# Reading a Binder Against a PilZ Domain

Our target is a PilZ domain-containing protein from an Acidobacteriota bacterium. PilZ domains are best known as sensors of the bacterial messenger cyclic di-GMP.

Target sequence: MGHEVAERRVNPRVSAVFDLQGIPDEGGVVARMQGADLSLGGLRCTSTADFPEMTQLAVRLLLPLAGEKQTEPVDVKAVVVRRHEIPSATSDDLRYELALFFTGLEGDAKDRISRFLES

Now the site. Most of it is a face of β-strands, where the target's Met54, Val81, Ala99 and Phe101 offer an oily surface. Around it lie polar and charged residues: Gln56, Arg82, and, in loops, Asp25, Arg13 and Thr103.

The binder is a 91-residue minibinder built from helices. Helices 2 and 3 make nearly all of its starting contacts.

Starting binder sequence: EKVLEILFEKIRVYFKVDGIDKKTQERIYKYLEKLLKIFLNATGKSEDEVTVEEFVKFLIDFFEFEIYNSDGPLSPVQRIMYKALRKLAKQ

Predicted complex (target, then binder):
């Protein structure tokens, strides 16, 4: 029964390149990040800084949306779900891969992410 | 406090059925406690302002994200917990 009960809600993922920043809620290093995919549930990215699993971050997304002259940041809270160091990093400073789960996506932030995913 | 204890009691039967030892059950409780703190911080709510149902929905979303952002399957413990949470959410 476990297989059939796994009729899960899956947020569609979109492979995309986008810039973002991560700032720990407890303070500390502001990490520059480059997104690799995005969904309503979270994102994967490469990062200049490493963070332990379960670290809470304030994330600022820069999503290019069609028809917008200026990219307005999307702010959302997240938690680090997975992290690892990239064995053969292609960038000297983007050395860590992170998966970030959005912990409170609603309102305008959700609408803007939804628009990006549909574009 | 009440939310976490109510939830833990509801899923504890699944831990014993699948042979999860007492030490691992204690680690699961601490894991859920950490996730509750994250949920409360994210929503700006106190523990008195959230329901077990709301927290279960958050946990299901969390585990589903882990599934789709992991190269491997959920651990046996995570799988048991996810199944229990799905059952609770159907009520």
């Amino acid at each position: 029964m476990g297989h059939e009960v796994a009729e899960r809600r899956v947020n569609p993922r979109v492979s995309a390149v986008f810039d973002l920043q991560g700032i720990p809620d407890e303070g500390g290093v502001v990490a520059r990040m480059q997104g690799a995919d995005l969904s309503l549930g979270g994102l994967r990215c490469t990062s200049t800084a490493d963070f332990p699993e379960m670290t809470q971050l304030a994330v600022r997304l820069l999503l290019p949306l069609a028809g917008e002259k200026q990219t307005e940041p999307v702010d959302v809270k997240a938690v680090v779900v997975r992290r690892h160091e990239i064995p053969s990093a292609t960038s000297d400073d983007l050395r860590y891969e992170l998966a970030l789960f959005f912990t409170g996506l609603e309102g305008d932030a959700k609408d803007r992410i939804s628009r990006f995913l549909e574009s | 406090e009440k939310v976490l204890e109510i939830l833990f009691e509801k899923i504890r039967v699944y831990f014993k059925v699948d042979g999860i030892d007492k030490k691992t059950q204690e680690r699961i409780y601490k894991y859920l406690e950490k996730l509750l703190k994250i949920f409360l911080n994210a929503t700006g709510k106190s523990e008195d302002e959230v329901t077990v149902e709301e927290f279960v929905k958050f946990l299901i979303d969390f585990f589903e994200f882990e599934i789709y952002n992991s190269d491997g399957p959920l651990s046996p413990v995570q799988r048991i917990m996810y199944k229990a949470l799905r059952k609770l959410a159907k009520q």

Nothing here is measured: the structures are modelled, and each effect on binding is a computed judgement, drawn from how a structure prediction model rated the interface. Each trial is compared with the parent sequence, the best design so far.

## Helices 2 and 3 on the strand face

Trial 1 combines I38F, F62I, E64Y and R86Y. Computed binding goes down sharply, and the parent sequence stays. In the parent, the binder's Ile38, on helix 2, packs against the target's Met54 and Gln56, while Phe62, on helix 3, covers Val81 and Phe101. Glu64 and Arg86 have no steady partner. The model cannot place the variant reliably, so there are no new contacts to read. Changing side-chain size at two packed positions may spoil the fit, but the four mutations are not separated.

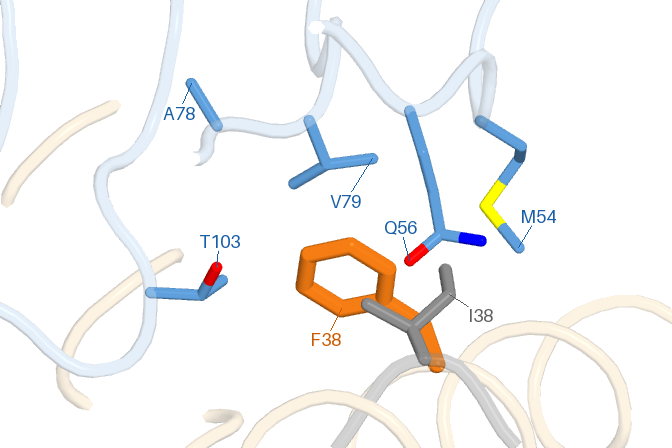
I38F, with the old side chain in gray, the new one in orange and target residues, including Met54, Gln56 and Val79, in blue. Dashes in these pictures mark polar contacts in a single prediction; the discussion ignores those that don't recur across predictions.

Trial 2 brings K34Q, I38V, Y68F and R86E. This set is expected to reduce affinity, so the parent sequence is unchanged. Gln34 still packs on the target's Met54, as Lys34 did. Val38 keeps Gln56 and reaches Val79, but gives up Met54. Position 68 keeps its hydrogen bond to Arg13, which comes from the binder's backbone, and position 86 touches nothing steadily in either version. Valine is smaller than isoleucine, so weaker packing at 38 is a possible cause.

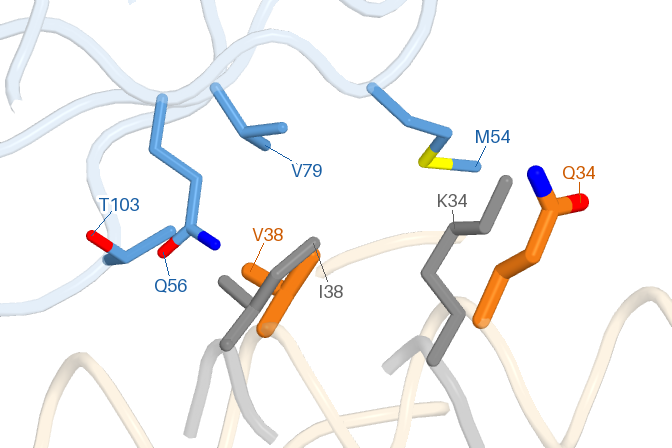
I38V and K34Q, shown with the target's Met54, Gln56, Val79 and Thr103.

Trial 3 tests F58I, I67F and K83F. Computed binding goes down, and the parent sequence remains. Phe58, on helix 3, packs on the target's Phe101 and Thr103; Ile58 keeps only Phe101. Phe67 finds no steady contact, just like Ile67, while Phe83 gains His3. Elsewhere, Ala42 now packs on Lys77, and the backbone of Asn69 hydrogen-bonds to Arg82. The smaller, non-aromatic side chain at 58 probably costs more than these gains return.

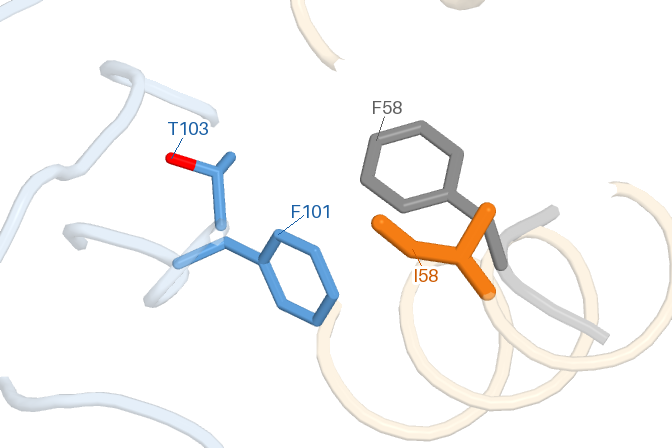
F58I beside the target's Phe101 and Thr103.

Trial 4 carries F58L, D61M, E66V and I67D. Again the model expects reduced affinity, and the parent sequence holds. Leu58 has no steady contact where Phe58 had two. Asp61 packs on the target's Phe101, but Met61 only grazes it. Val66 keeps the packing on Val81 that Glu66 had, and position 67 stays without a partner. Ile38 gains Val79, while Phe65 loses Ala99. Leucine, like isoleucine, is smaller than phenylalanine, which may explain the lost contact at 58.

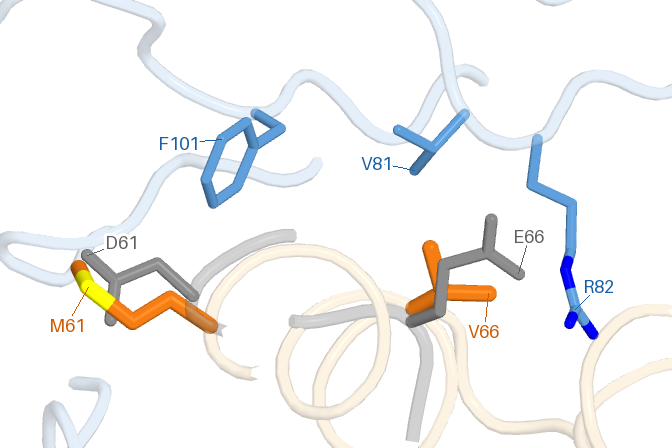
E66V and D61M, with the target's Val81, Arg82 and Phe101.

Trial 5 joins A42V, F58M, F62E and R86L. Computed binding drops by a large margin, leaving the parent sequence in place. Before the change, Ala42 packs on the target's Thr103, Phe58 on Phe101 and Thr103, and Phe62 on Val81 and Phe101; Arg86 is unpartnered. Afterwards the model settles on no reliable placement. A charged glutamate is likely a poor match for the oily pair beneath position 62, though the other mutations could contribute.

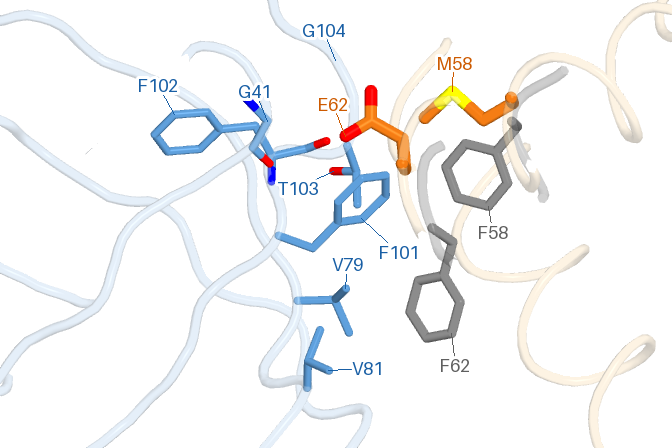
F62E and F58M, with the variant laid onto the earlier design's pose, near the target's Val79, Val81, Phe101 and Thr103.

## The end of helix 3 and the arginines

Trial 6 introduces A42G, Y68E, P76D and R79Y. Computed binding goes up, and this variant becomes the parent sequence. Tyr68 had offered the target's Arg13 only a backbone hydrogen bond; Glu68 forms a salt bridge with it. Gly42 makes just light contacts, with Gln56, Lys77, Thr103 and Gly104. Asp76 and Tyr79 touch nothing steadily, as before. Ile38 now packs on Val79 and Thr103, and its backbone hydrogen-bonds to Gln56. The opposite charges at 68 and Arg13 plausibly help, but nothing here isolates them.

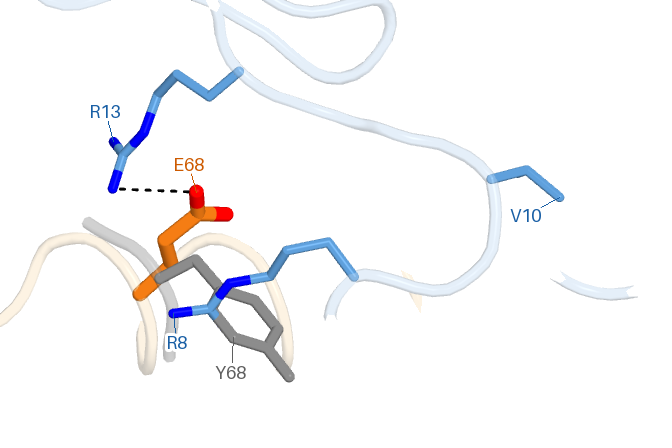
Y68E, with the target's Arg8, Val10 and Arg13.

Trial 7 sets K2R, E33A and E64D against this new parent. Computed binding is about level, so the parent sequence stays. None of the three positions has a steady target contact before or after. The changes appear elsewhere, all at the target's Arg82: Glu66 gains a salt bridge and Ser70 packs there, while Asn69 loses its backbone hydrogen bond. These shifts may roughly cancel.

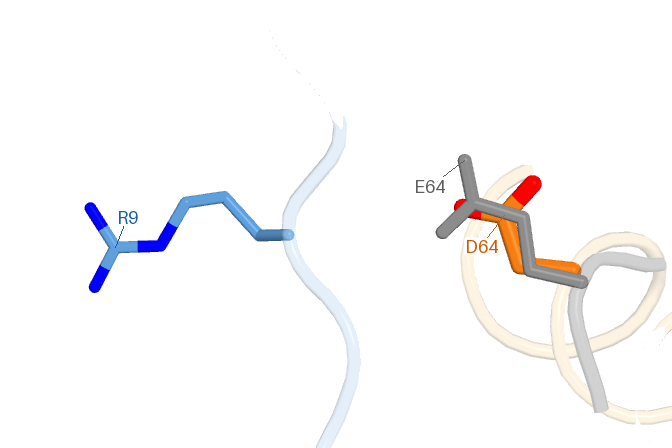
E64D, shown with the target's Arg9.

Trial 8 makes I38L, F65Y and N69Q. No real change in affinity is expected, and the parent sequence is kept. Leu38 retains its backbone hydrogen bond to the target's Gln56 and its packing on Gln56 and Val79, but leaves Thr103. Tyr65 loses Ala99, holds the rest of Phe65's packing, and adds side-chain hydrogen bonds to the backbone of Leu43 and Leu100. Gln69 still packs on Ala99; it gives up hydrogen bonds to Arg13 and Arg82 for one to Arg44. Glu66 exchanges packing on Val81 for a salt bridge with Arg82. Tyrosine keeps an aromatic ring at 65, which probably helps it fit.

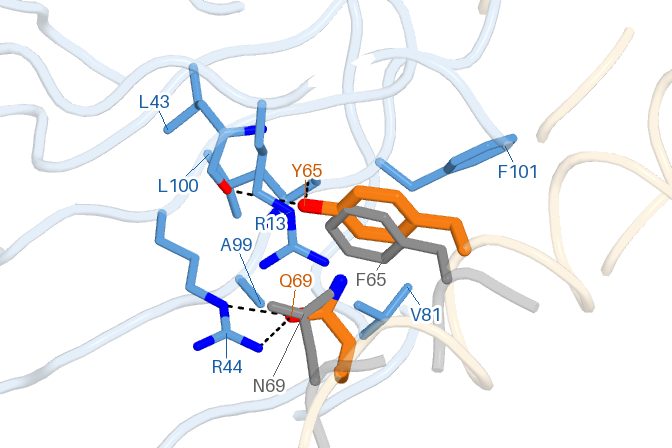
F65Y and N69Q, near the target's Arg13, Arg44, Val81, Leu100 and Phe101.

## The loop after helix 3 and the target's first residues

Trial 9 puts together E66T, P73V and S75N. Computed binding goes up, and the variant becomes the parent sequence. Thr66 only brushes the target's Val81, where Glu66 had packed. In the loop after helix 3, Val73 packs on Gly2, and Asn75 lightly meets Met1 and His3; neither position had a steady partner before. Phe62 also reaches Met54, and Glu64 packs on Arg8 and forms a salt bridge with it. That new charge pair may contribute, but the three mutations share the credit.

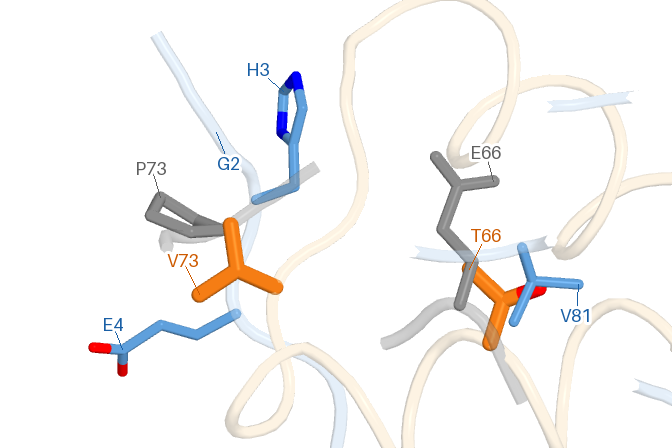
P73V and E66T, with the target's Gly2, His3, Glu4 and Val81.

Trial 10 changes N41M, E68I, L74Q and Y82H. The predicted effect is reduced affinity, and the parent sequence stands. Asn41 hydrogen-bonds to the target's Asp25, Gln56 and Lys77; Met41 keeps only packing on Gln56. Glu68 had packed on Arg9 and held Arg13 through a salt bridge and a backbone hydrogen bond, all absent with Ile68. Gln74 loses Leu74's packing on Val5 and backbone pairing with His3, and His82 loses Tyr82's packing on Val5. Ile38's backbone bond to Gln56 and Glu64's contacts with Arg8 also go. Replacing polar and charged side chains with oily ones at 41 and 68 is a likely part of the cost.

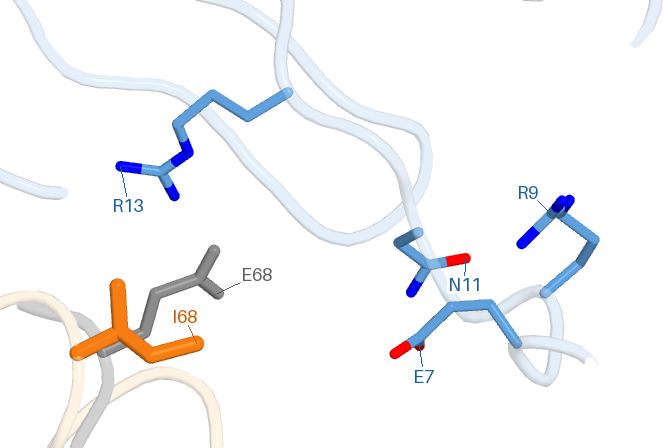
E68I, with the target's Glu7, Arg9, Asn11 and Arg13.

Trial 11 pairs I6E with E64D and R86L. Computed binding barely moves, and the parent sequence is retained. Position 6 has no steady contact either way. Asp64 preserves both the packing on the target's Arg8 and the salt bridge, as its matching negative charge would suggest. Arg86 packs on Arg8 despite their like charges; Leu86 only skims it.

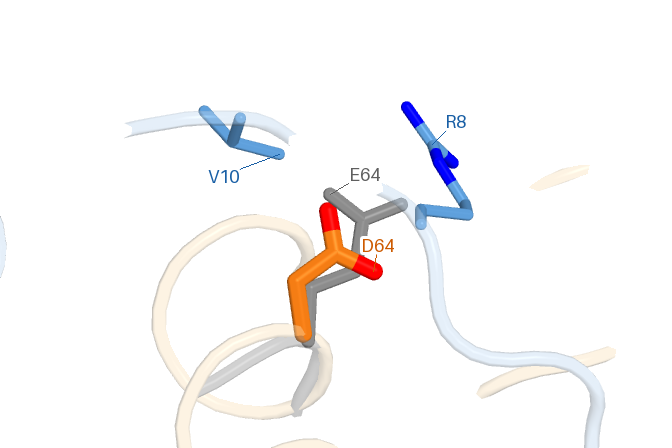
E64D beside the target's Arg8 and Val10.

Trial 12 contains K34Q, E68Q, N69A and R86L. Predicted affinity is about the same, so the parent sequence does not change. Gln34 still packs on the target's Met54. Gln68 packs on Glu7 and Arg13 but loses the salt bridge, the backbone bond and Arg9. Ala69 keeps only light contacts, without Asn69's hydrogen bonds to Arg13 and Arg82, and Leu86 just touches Arg8. Ile38 gains Met54 but loses its backbone bond to Gln56; Asn41 loses Lys77, and Phe62 loses Met54. The contacts do not explain why so many losses cost so little.

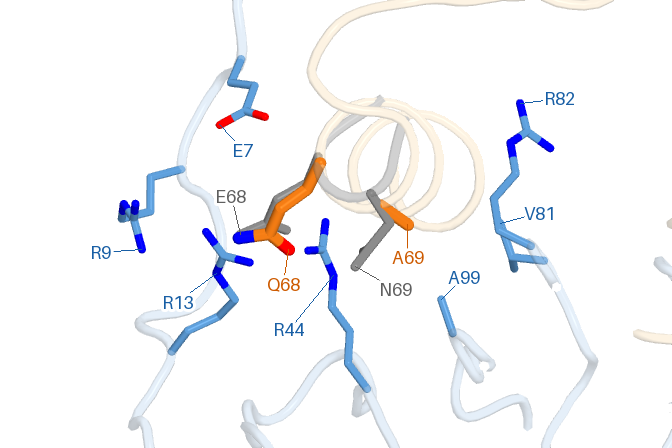
E68Q and N69A, near the target's Glu7, Arg9, Arg13, Arg82 and Ala99.

Trial 13 applies L7M, S70N and R86L. Computed binding holds steady, as does the parent sequence. Position 7 touches nothing steadily before or after. Asn70 makes a faint contact with the target's Arg82, and nearby Asp71 gains a salt bridge to it. Leu86 again has only a light touch on Arg8. Removing the like charge at 86 brings no visible benefit.

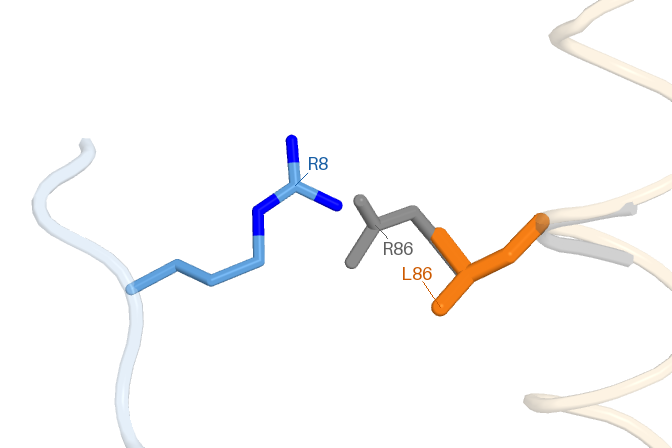
R86L, with the target's Arg8.

## Back across the whole interface

Trial 14 assembles L35Y, F62I, V73S and D76N. Computed binding goes down, and the parent sequence stays put. The binder's pose shifts. Tyr35 still packs on the target's Met54, but Ile62 loses Met54 while keeping Val79, Val81 and Phe101. Ser73 swaps packing on Gly2 for a backbone hydrogen bond to Arg82, and Asn76 loses Asp76's hydrogen bond to His3. Ile38 gains Met54 but loses Thr103; Thr66 gains Val81 and Ser70 gains Arg82, while Asn41 loses Lys77 and Ile67 loses Val5. Isoleucine's smaller size may weaken position 62, among other causes.

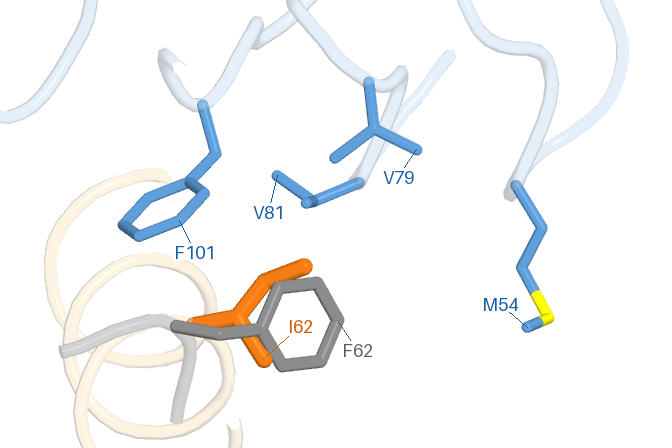
F62I, with the target's Met54, Val79, Val81 and Phe101.

Trial 15 takes F63L, I67A, D76E and R86L. Affinity is predicted to stay about the same, and so does the parent sequence. Position 63 has no steady contact in either form. Ile67 packs on the target's Val5 and Glu7; the smaller Ala67 only grazes Val5. Glu76 lightly touches Met1 and His3 without Asp76's hydrogen bond, and Leu86 barely meets Arg8. Val73 gains His3, which may offset part of the loss.

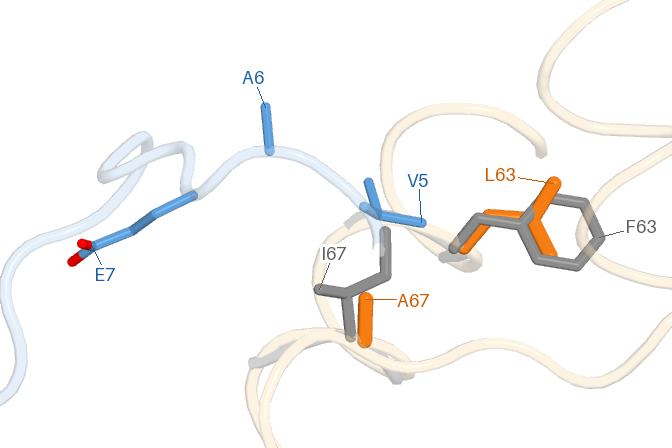
I67A and F63L, near the target's Val5, Ala6 and Glu7.

Trial 16 consists of F65A, D71K, N75L and Y82F. The model expects this set to reduce affinity, and the parent sequence remains. Phe65 packs on the target's Gly41, Gly42, Val81, Ala99, Leu100 and Phe101; Ala65 keeps Phe101 alone. Lys71 finds no partner, Leu75 loses Asn75's light contacts, and Phe82 loses Val5. Asn69 gains Val81, Glu64 no longer packs on Arg8, and Arg86 moves out of Arg8's reach. The large loss of side-chain size at 65 is a likely contributor.

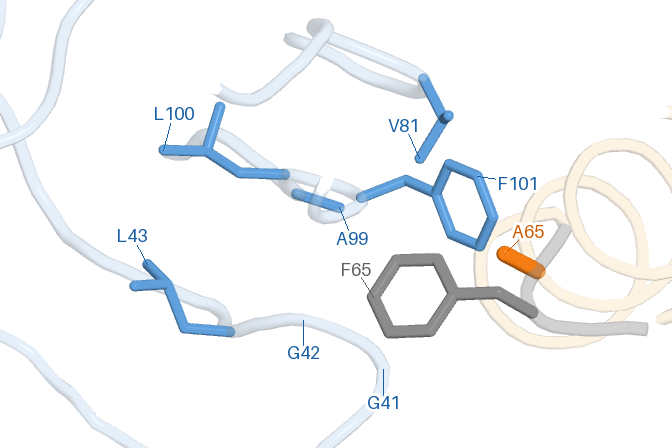
F65A, with the target's Gly41, Gly42, Val81, Ala99, Leu100 and Phe101.

## What this target wants from a binder

The best design is the variant from trial 9. It carries A42G, E66T, Y68E, P73V, S75N, P76D and R79Y, and its computed binding is far above the starting design's.

Final binder sequence: EKVLEILFEKIRVYFKVDGIDKKTQERIYKYLEKLLKIFLNGTGKSEDEVTVEEFVKFLIDFFEFTIENSDGVLNDVQYIMYKALRKLAKQ

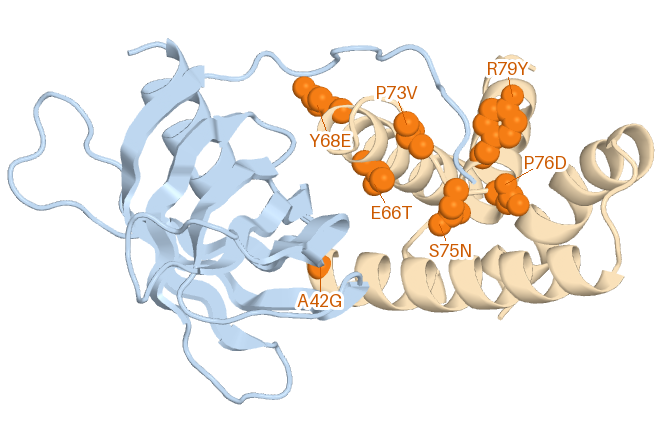
The whole final complex, with the target in pale blue, the binder in pale orange and the side chains that differ from the start as orange spheres.

On the strand face, the predictions favor large oily side chains. Phe58 and Phe62 look best left alone: every replacement tried came in a set that lowered computed binding. Position 65 seems to want an aromatic, since tyrosine was tolerated and the set with alanine fell. At 38, isoleucine and leucine both serve, while valine and phenylalanine appeared only in weaker sets.

Around the arginines, the predictions favor acids. At 64, aspartate does as well as glutamate. At 68, glutamate arrived with a gain and glutamine was tolerated, while isoleucine came in a set that lost. Asn41 looks worth keeping for its hydrogen bonds.

Near the target's first residues, Val73, Leu74, Asp76, Tyr79 and Tyr82 add contacts, though their separate worth is untested. Position 86 can trade arginine for leucine here with little predicted effect.

What to avoid, then, is shrinking the central aromatics, placing charge over the oily patch, or giving up polar partners beside the arginines. Most of these mutations were tried in groups, so treat each lesson as a lead to test alone.